Biochemist: What is the target, and where does the binder sit?

Structural biologist: It is an SMI1/KNR4 family protein from Mucilaginibacter. The site spans strands, loops and a helix, mixing acidic side chains with aromatic rings and glycines. All structures and binding outcomes here are computed, not measured.

Biochemist: The target sequence is MENLVGLLSKYGFEPRSQPLALAILAAIPFELPEDYLFYLKNYETFEDFIVSEYVSLWTADELLETNEGFGITENLPNVFGIGGNGGGEFIGIEFLSNGTHRIILSDLVSLEEEYFIEIGKSFSDMLIRLDNGREWFE

The starting design, a 91-residue minibinder, is ERLDVELDDERNVLRVRDENGFVIPVAWKEDGGEVPSPQRFRDEDADSNAYYEAELELDDDGDLVFTIYLVYMRDGEREEPELLQVVRLRR

In silico complex, binder last:
């Protein structure tokens, strides 16, 4: 978590002024990875470029509604969308059958696993890759 | 109907508000000469099987031209996009 806090500070993530309501967390039908959950509980939503790529993280109280509205819930039952890249793709947590996860980028139209691009092994790893100047499509 | 589009020029992003009030960012990079490839986002009504596609271009005067299309899916097939809106934004 110390590396995550350093990255969040570097890019100007705003700490929450009020605690995240437990009811919002209880409604999420996934066991969220610890680093993303830490971000979600302690920081306001974020939207800006991180070096080369735009990152728009969805607000906690809209996560379920947004997943349903984009059809992610219906079409990709093992994926939880958490944001977008400003370019027509979404950022999601893919829960894998071996009990691990990764962070993926995929377009919002096809909603098919064959088009997933891995952009991190974790939320923290995604931020580290961006901090090192890595682009989504290279 | 028309979507509400606001320019945040400091961040190189357009914020597109749909009928339900959900804000979809459309961002571009300054280098490389071209604005991002087509933006895709979905209609707020999931039961309609419709979504939005968009194009963002920089015209000769340096203004942004944002073109929004409405796209319907019927029986699993994508129909031809319908022009919905053209927004010209002065930078």

The best design so far serves as each mutant's parent. Take tryptophan in place of binder Arg11, which forms a salt bridge with target Asp48, and arginine in place of Asn12, which grazes target Phe49. What is the expected effect?

Structural biologist: Binding is expected to diminish, and the mutant cannot be placed reliably. Losing the salt bridge may contribute, but the replacements cannot be separated.

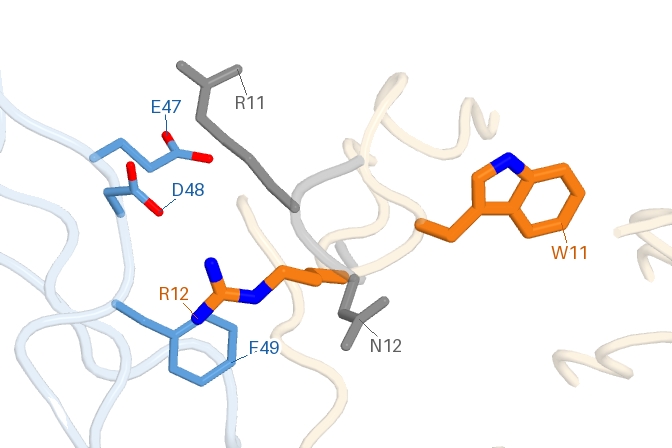
Tryptophan 11 and arginine 12 overlaid on the parent's pose near target Glu47, Asp48 and Phe49, with old side chains gray, new ones orange and target residues blue. These views use one predicted model apiece and draw its polar contacts as dashes; the text follows the consensus of the predictions, so the two can differ.

Biochemist: Try methionine in place of binder Asn12, methionine in place of Phe41 and aspartate in place of Ala46. Phe41 has no steady contact, and Ala46 brushes target Glu68 and Gly69. True or false: binding strengthens.

Structural biologist: False; predicted binding is much weaker, with no dependable pose. Aspartate near Glu68 might be repelled.

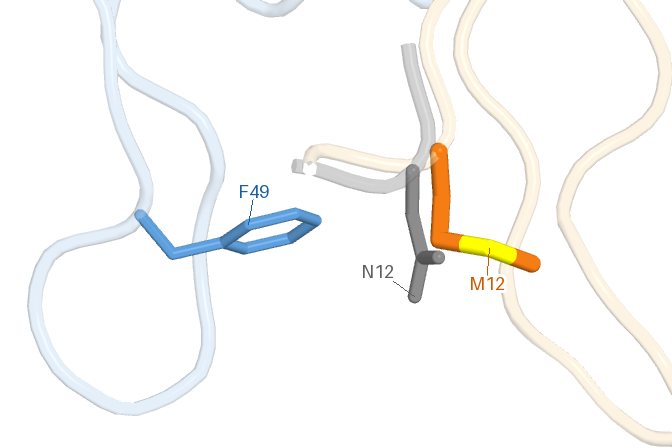
Methionine in place of binder Asn12, near target Phe49.

Biochemist: Binder Pro25 lightly touches target Glu47, Tyr54, Ser56 and Gly86. Is arginine in its place an improvement?

Structural biologist: No, a predicted step backward, and the pose is uncertain. Despite the nearby acid, this strand position may need proline's compact, rigid ring.

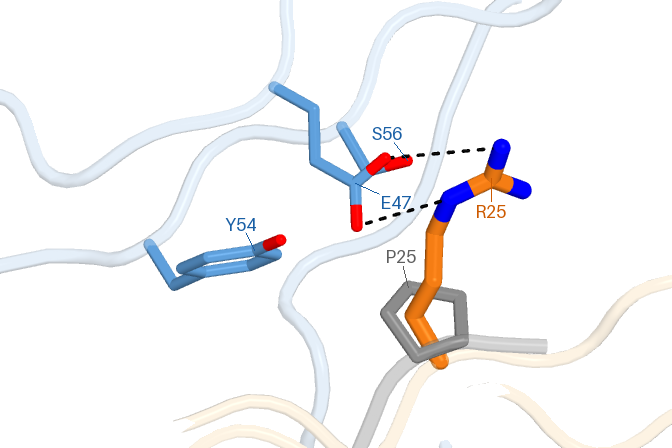
Arginine in place of binder Pro25, near target Glu47, Tyr54 and Ser56.

Biochemist: What about leucine in place of both binder Arg11 and Ala27? Arg11 pairs with target Asp48, while Ala27 rests against Tyr54 and Gly86, making a backbone hydrogen bond with the latter.

Structural biologist: Expect much weaker binding. No convincing pose emerges. Leucine cannot form the salt bridge, and may be too bulky where alanine's backbone meets the target.

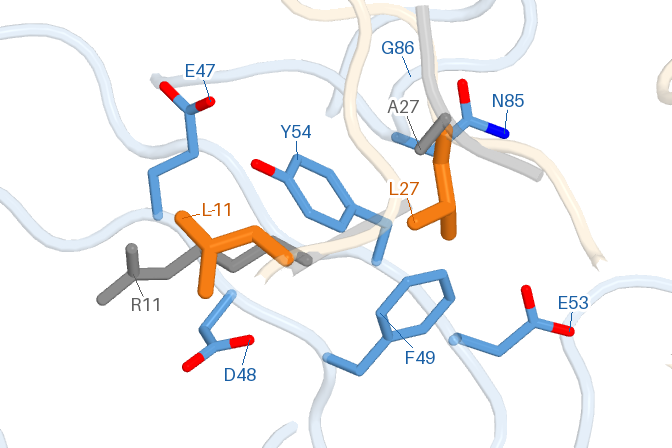
Leucines 11 and 27 overlaid on the parent's pose near target Asp48, Tyr54 and Gly86.

Biochemist: Consider glycine in place of binder Val26, which skims target Gly86, and arginine in place of Tyr51, which lies against target Val109. True or false: this helps.

Structural biologist: False; modelled binding falls sharply, and placement is unreliable. Glycine could loosen the strand, or arginine could cover the greasy valine poorly.

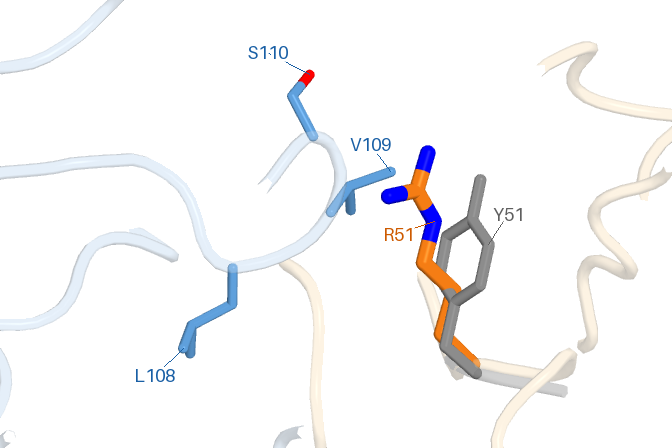
Arginine 51 overlaid on the parent's pose near target Leu108, Val109 and Ser110.

Biochemist: Binder Glu44, in a loop, has no steady target contact. Does arginine in its place improve on the parent?

Structural biologist: Yes, a large predicted improvement, and this becomes the parent. Arg44 forms a salt bridge with target Glu62, hydrogen-bonds to Thr66 and lies along Thr66, Gly69 and Phe70. Reversing the charge probably suits this acidic patch, while the long side chain covers the helix.

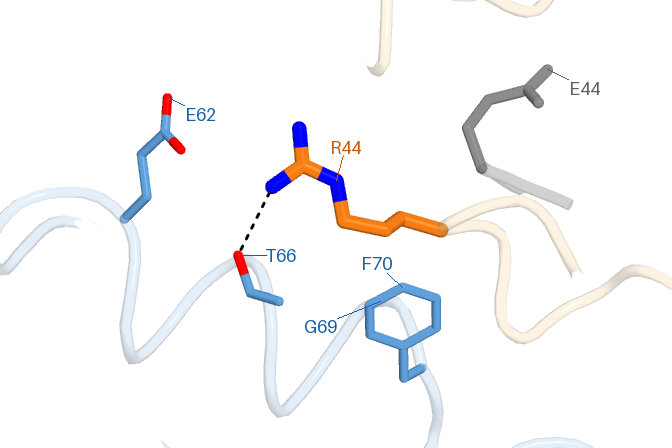
Arginine in place of binder Glu44, with target Glu62, Thr66, Gly69 and Phe70.

Biochemist: What should I expect from arginine in place of binder Glu34 and phenylalanine in place of Gln39? Neither holds a steady contact in this parent.

Structural biologist: Binding is expected to strengthen, and both carry forward. Arg34 makes no steady contact, and Phe39 only grazes target Gly87. Binder Arg40 gains a hydrogen bond to target Ser110, and binder Pro25 trades Glu47 for Gly86. The benefit may be indirect, and neither replacement can claim it alone.

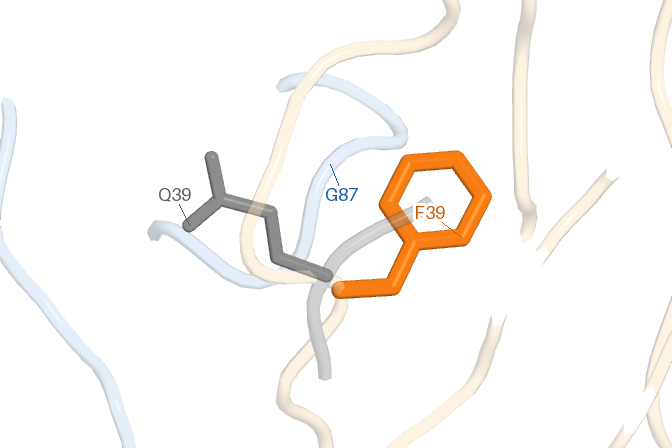
Phenylalanine in place of binder Gln39, near target Gly87.

Biochemist: Take lysine in place of binder Arg40, alanine in place of Arg44 and aspartate in place of Ala46. Arg40 engages target Asp107, Val109 and Ser110; Arg44 lies on the helix, bridging to Glu62 and Glu65; Ala46 bonds to Gly69, backbone to backbone. True or false: binding improves.

Structural biologist: False; it is predicted to weaken greatly, and the pose shifts. Lys40 keeps only Val109, Ala44 scarcely reaches Gly69, and binder residues 45 and 46 lose their backbone bonds to it. The lost salt bridges and hydrogen bonds probably all contribute.

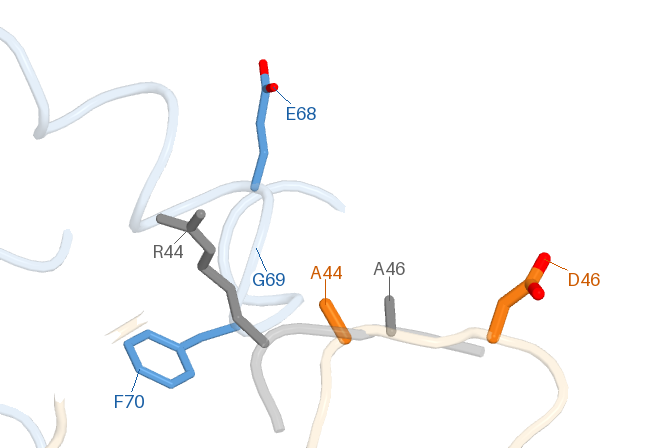
Alanine 44 and aspartate 46 near target Glu68, Gly69 and Phe70, with the parent overlaid on the new pose.

Biochemist: Now put lysine in place of binder Arg11 and Arg44, both paired with target acids, and isoleucine in place of Phe22, which sits on target Thr66 and Phe70. Is that an improvement?

Structural biologist: No, a computed setback. Lys11 still touches Asp48 and Lys44 still bonds to Thr66, but their salt bridges vanish, and Ile22 has no steady contact. Charge alone may not substitute for arginine's reach, nor a branched chain for a ring.

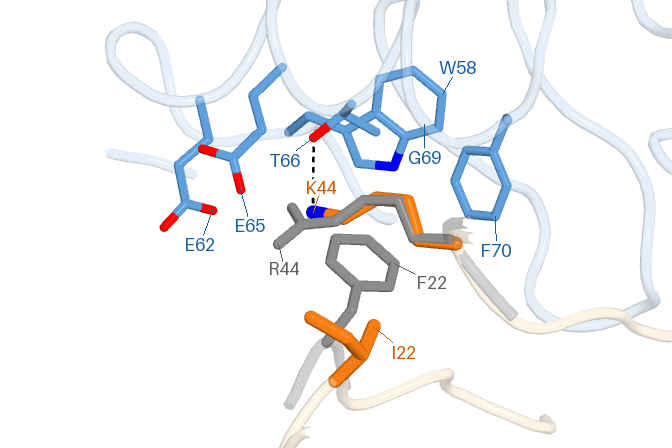
Lysine 44 and isoleucine 22 near target Glu62, Glu65, Thr66 and Phe70.

Biochemist: What is expected of tyrosine in place of binder Trp28, arginine in place of Ser37 and histidine in place of Pro38? Trp28 brushes target Phe49; the others have no steady contact.

Structural biologist: Stronger predicted binding, making this the parent. Tyr28 still only brushes Phe49, the other two gain nothing, and binder Lys29 loses its salt bridge to target Glu53. The contacts do not explain the gain.

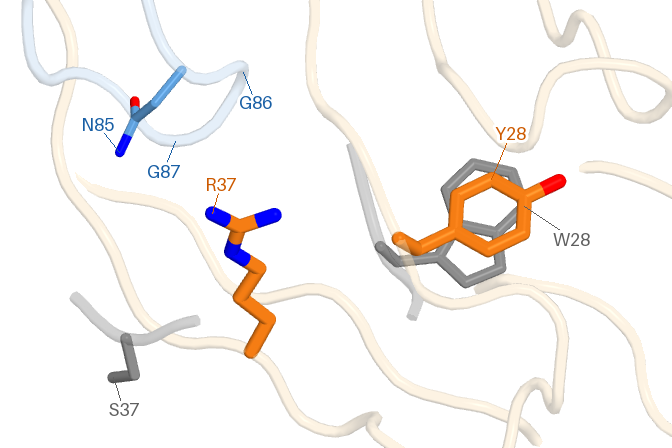
Tyrosine 28 and arginine 37 near target Asn85, Gly86 and Gly87.

Biochemist: Try isoleucine in place of binder Arg40, the partner of target Asp107, Val109 and Ser110, and leucine in place of Ala46, bonded to target Gly69. True or false: binding tightens.

Structural biologist: False; modelled binding is far weaker. Ile40 merely skims Gly87, Gly88 and Val109, and both backbone bonds to Gly69 disappear. Isoleucine cannot satisfy the polar partners, and leucine may disturb the loop.

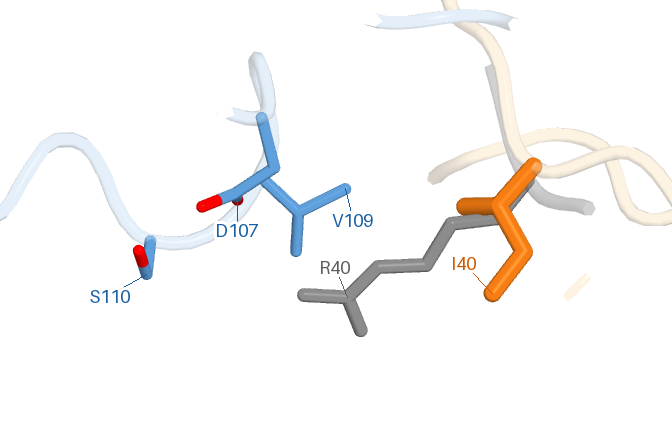
Isoleucine in place of binder Arg40, near target Asp107, Val109 and Ser110.

Biochemist: Is the parent improved by lysine in place of that same Arg40, with leucine in place of binder Arg42, which lies across target Phe70, Leu108 and Val109?

Structural biologist: No, a large predicted step backward. Lys40 loses the salt bridge and hydrogen bond. Leu42 settles on Thr66, Gly69 and Phe70, while binder Phe22 loses its hold on that helix. Greasier is apparently not enough, though the lysine confounds the comparison.

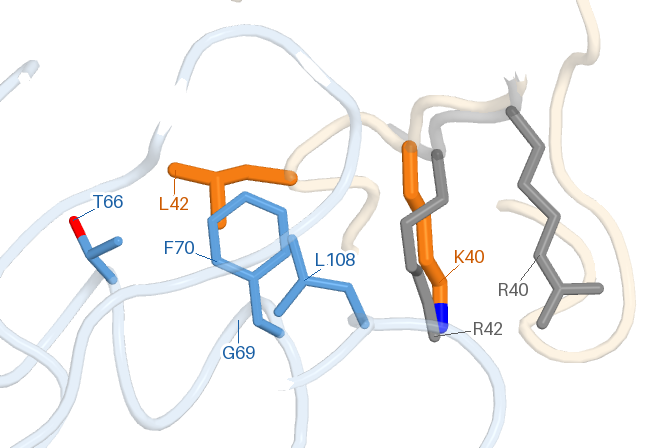
Lysine 40 and leucine 42 near target Thr66, Gly69, Phe70 and Leu108, with the parent overlaid on the new pose.

Biochemist: And the expected effect of lysine in place of both those arginines, plus tyrosine in place of binder Val13, which touches target Tyr54?

Structural biologist: Binding is expected to diminish greatly. Tyr13 retains Tyr54, and Lys40 keeps Asp107 and Val109 but loses Ser110. Lys42 exchanges its packing for a hydrogen bond to Leu108's backbone. Arginine's broad, flat tip may matter beyond its charge.

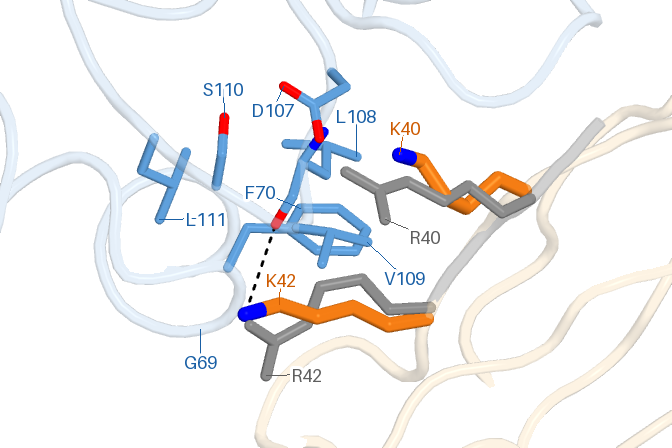
Lysines 40 and 42 near target Phe70, Asp107, Leu108, Val109 and Ser110.

Biochemist: Binder Asp43 hardly touches target Phe70. True or false: asparagine in its place strengthens binding.

Structural biologist: False; predicted binding weakens. Asn43 has no steady contact, and binder Ala46 loses its bond to target Gly69. Aspartate may help shape this loop, so removing negative charge does not always pay.

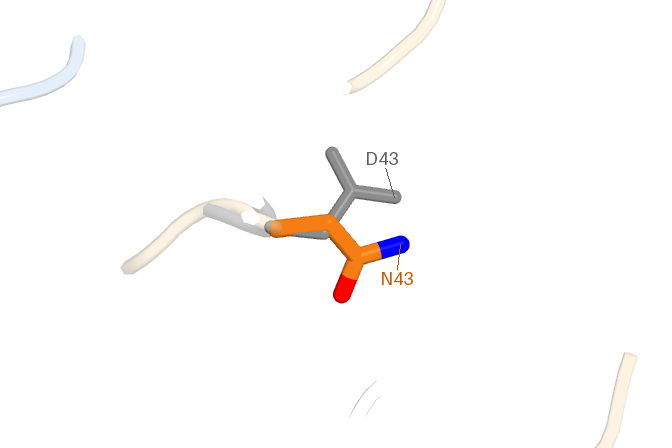
Asparagine in place of binder Asp43, with no target residue close enough to draw.

Biochemist: Consider tyrosine in place of binder Arg11, paired with target Asp48, and leucine in place of Phe22, resting on target Thr66 and Phe70. An improvement?

Structural biologist: No, a large computed setback. Tyr11 gives up the salt bridge and just grazes Phe49, while Leu22 scarcely reaches Phe70. Like isoleucine, it seems to lack the ring's coverage, though either replacement could be responsible.

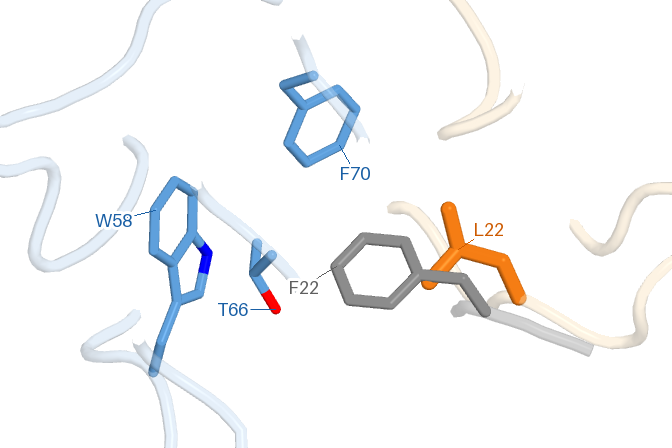
Leucine in place of binder Phe22, near target Trp58, Thr66 and Phe70.

Biochemist: What should I expect from glycine in place of binder Ala27, nestled against target Phe49, Tyr54 and Gly86, and lysine in place of Arg42, on target Phe70, Leu108 and Val109?

Structural biologist: Much weaker predicted binding, without a trustworthy pose. Glycine removes the methyl group and frees the backbone, so packing may suffer at both positions.

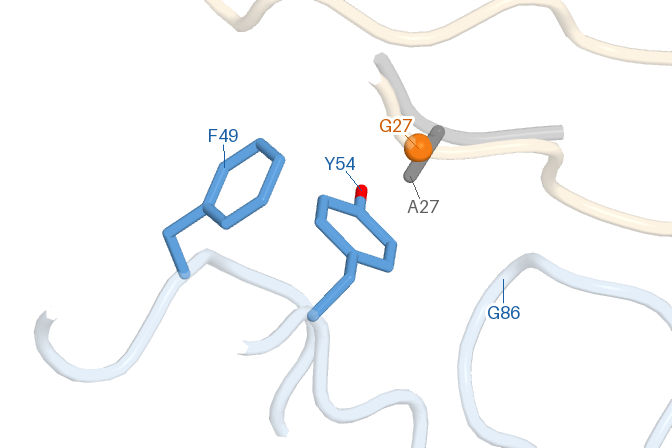
Glycine in place of binder Ala27, near target Phe49, Tyr54 and Gly86.

Biochemist: Which design is best overall?

Structural biologist: The one carrying Tyr28, Arg34, Arg37, His38, Phe39 and Arg44. It is predicted to bind far better than the start, with a confidently modelled interface. Its sequence is ERLDVELDDERNVLRVRDENGFVIPVAYKEDGGRVPRHFRFRDRDADSNAYYEAELELDDDGDLVFTIYLVYMRDGEREEPELLQVVRLRR

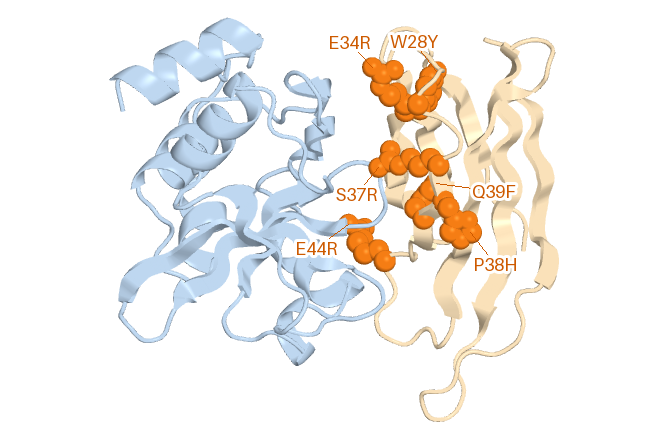
The final complex, with the target pale blue, the binder pale orange and side chains that differ from the start as orange spheres.

Biochemist: So what does this target want?

Structural biologist: The predictions favor arginines that combine charge with packing. The clearest case is binder Arg44 on the acidic helix around target Glu65 and Thr66. They also favor keeping binder Arg40 against Asp107 and Ser110, Arg42 across Phe70, Leu108 and Val109, and Arg11 beside Asp48, although these were only replaced in combinations.

Elsewhere they favor aromatic rings at binder positions 22 and 51, over target Phe70 and Val109 respectively, and compact Pro25 and Ala27 against Tyr54 and Gly86. Asp43 and Ala46 seem to preserve the loop's backbone bonds to target Gly69. They argue against trading those arginines for lysine or hydrophobic residues, against glutamate at 44, and against crowding or loosening the strand that meets Gly86.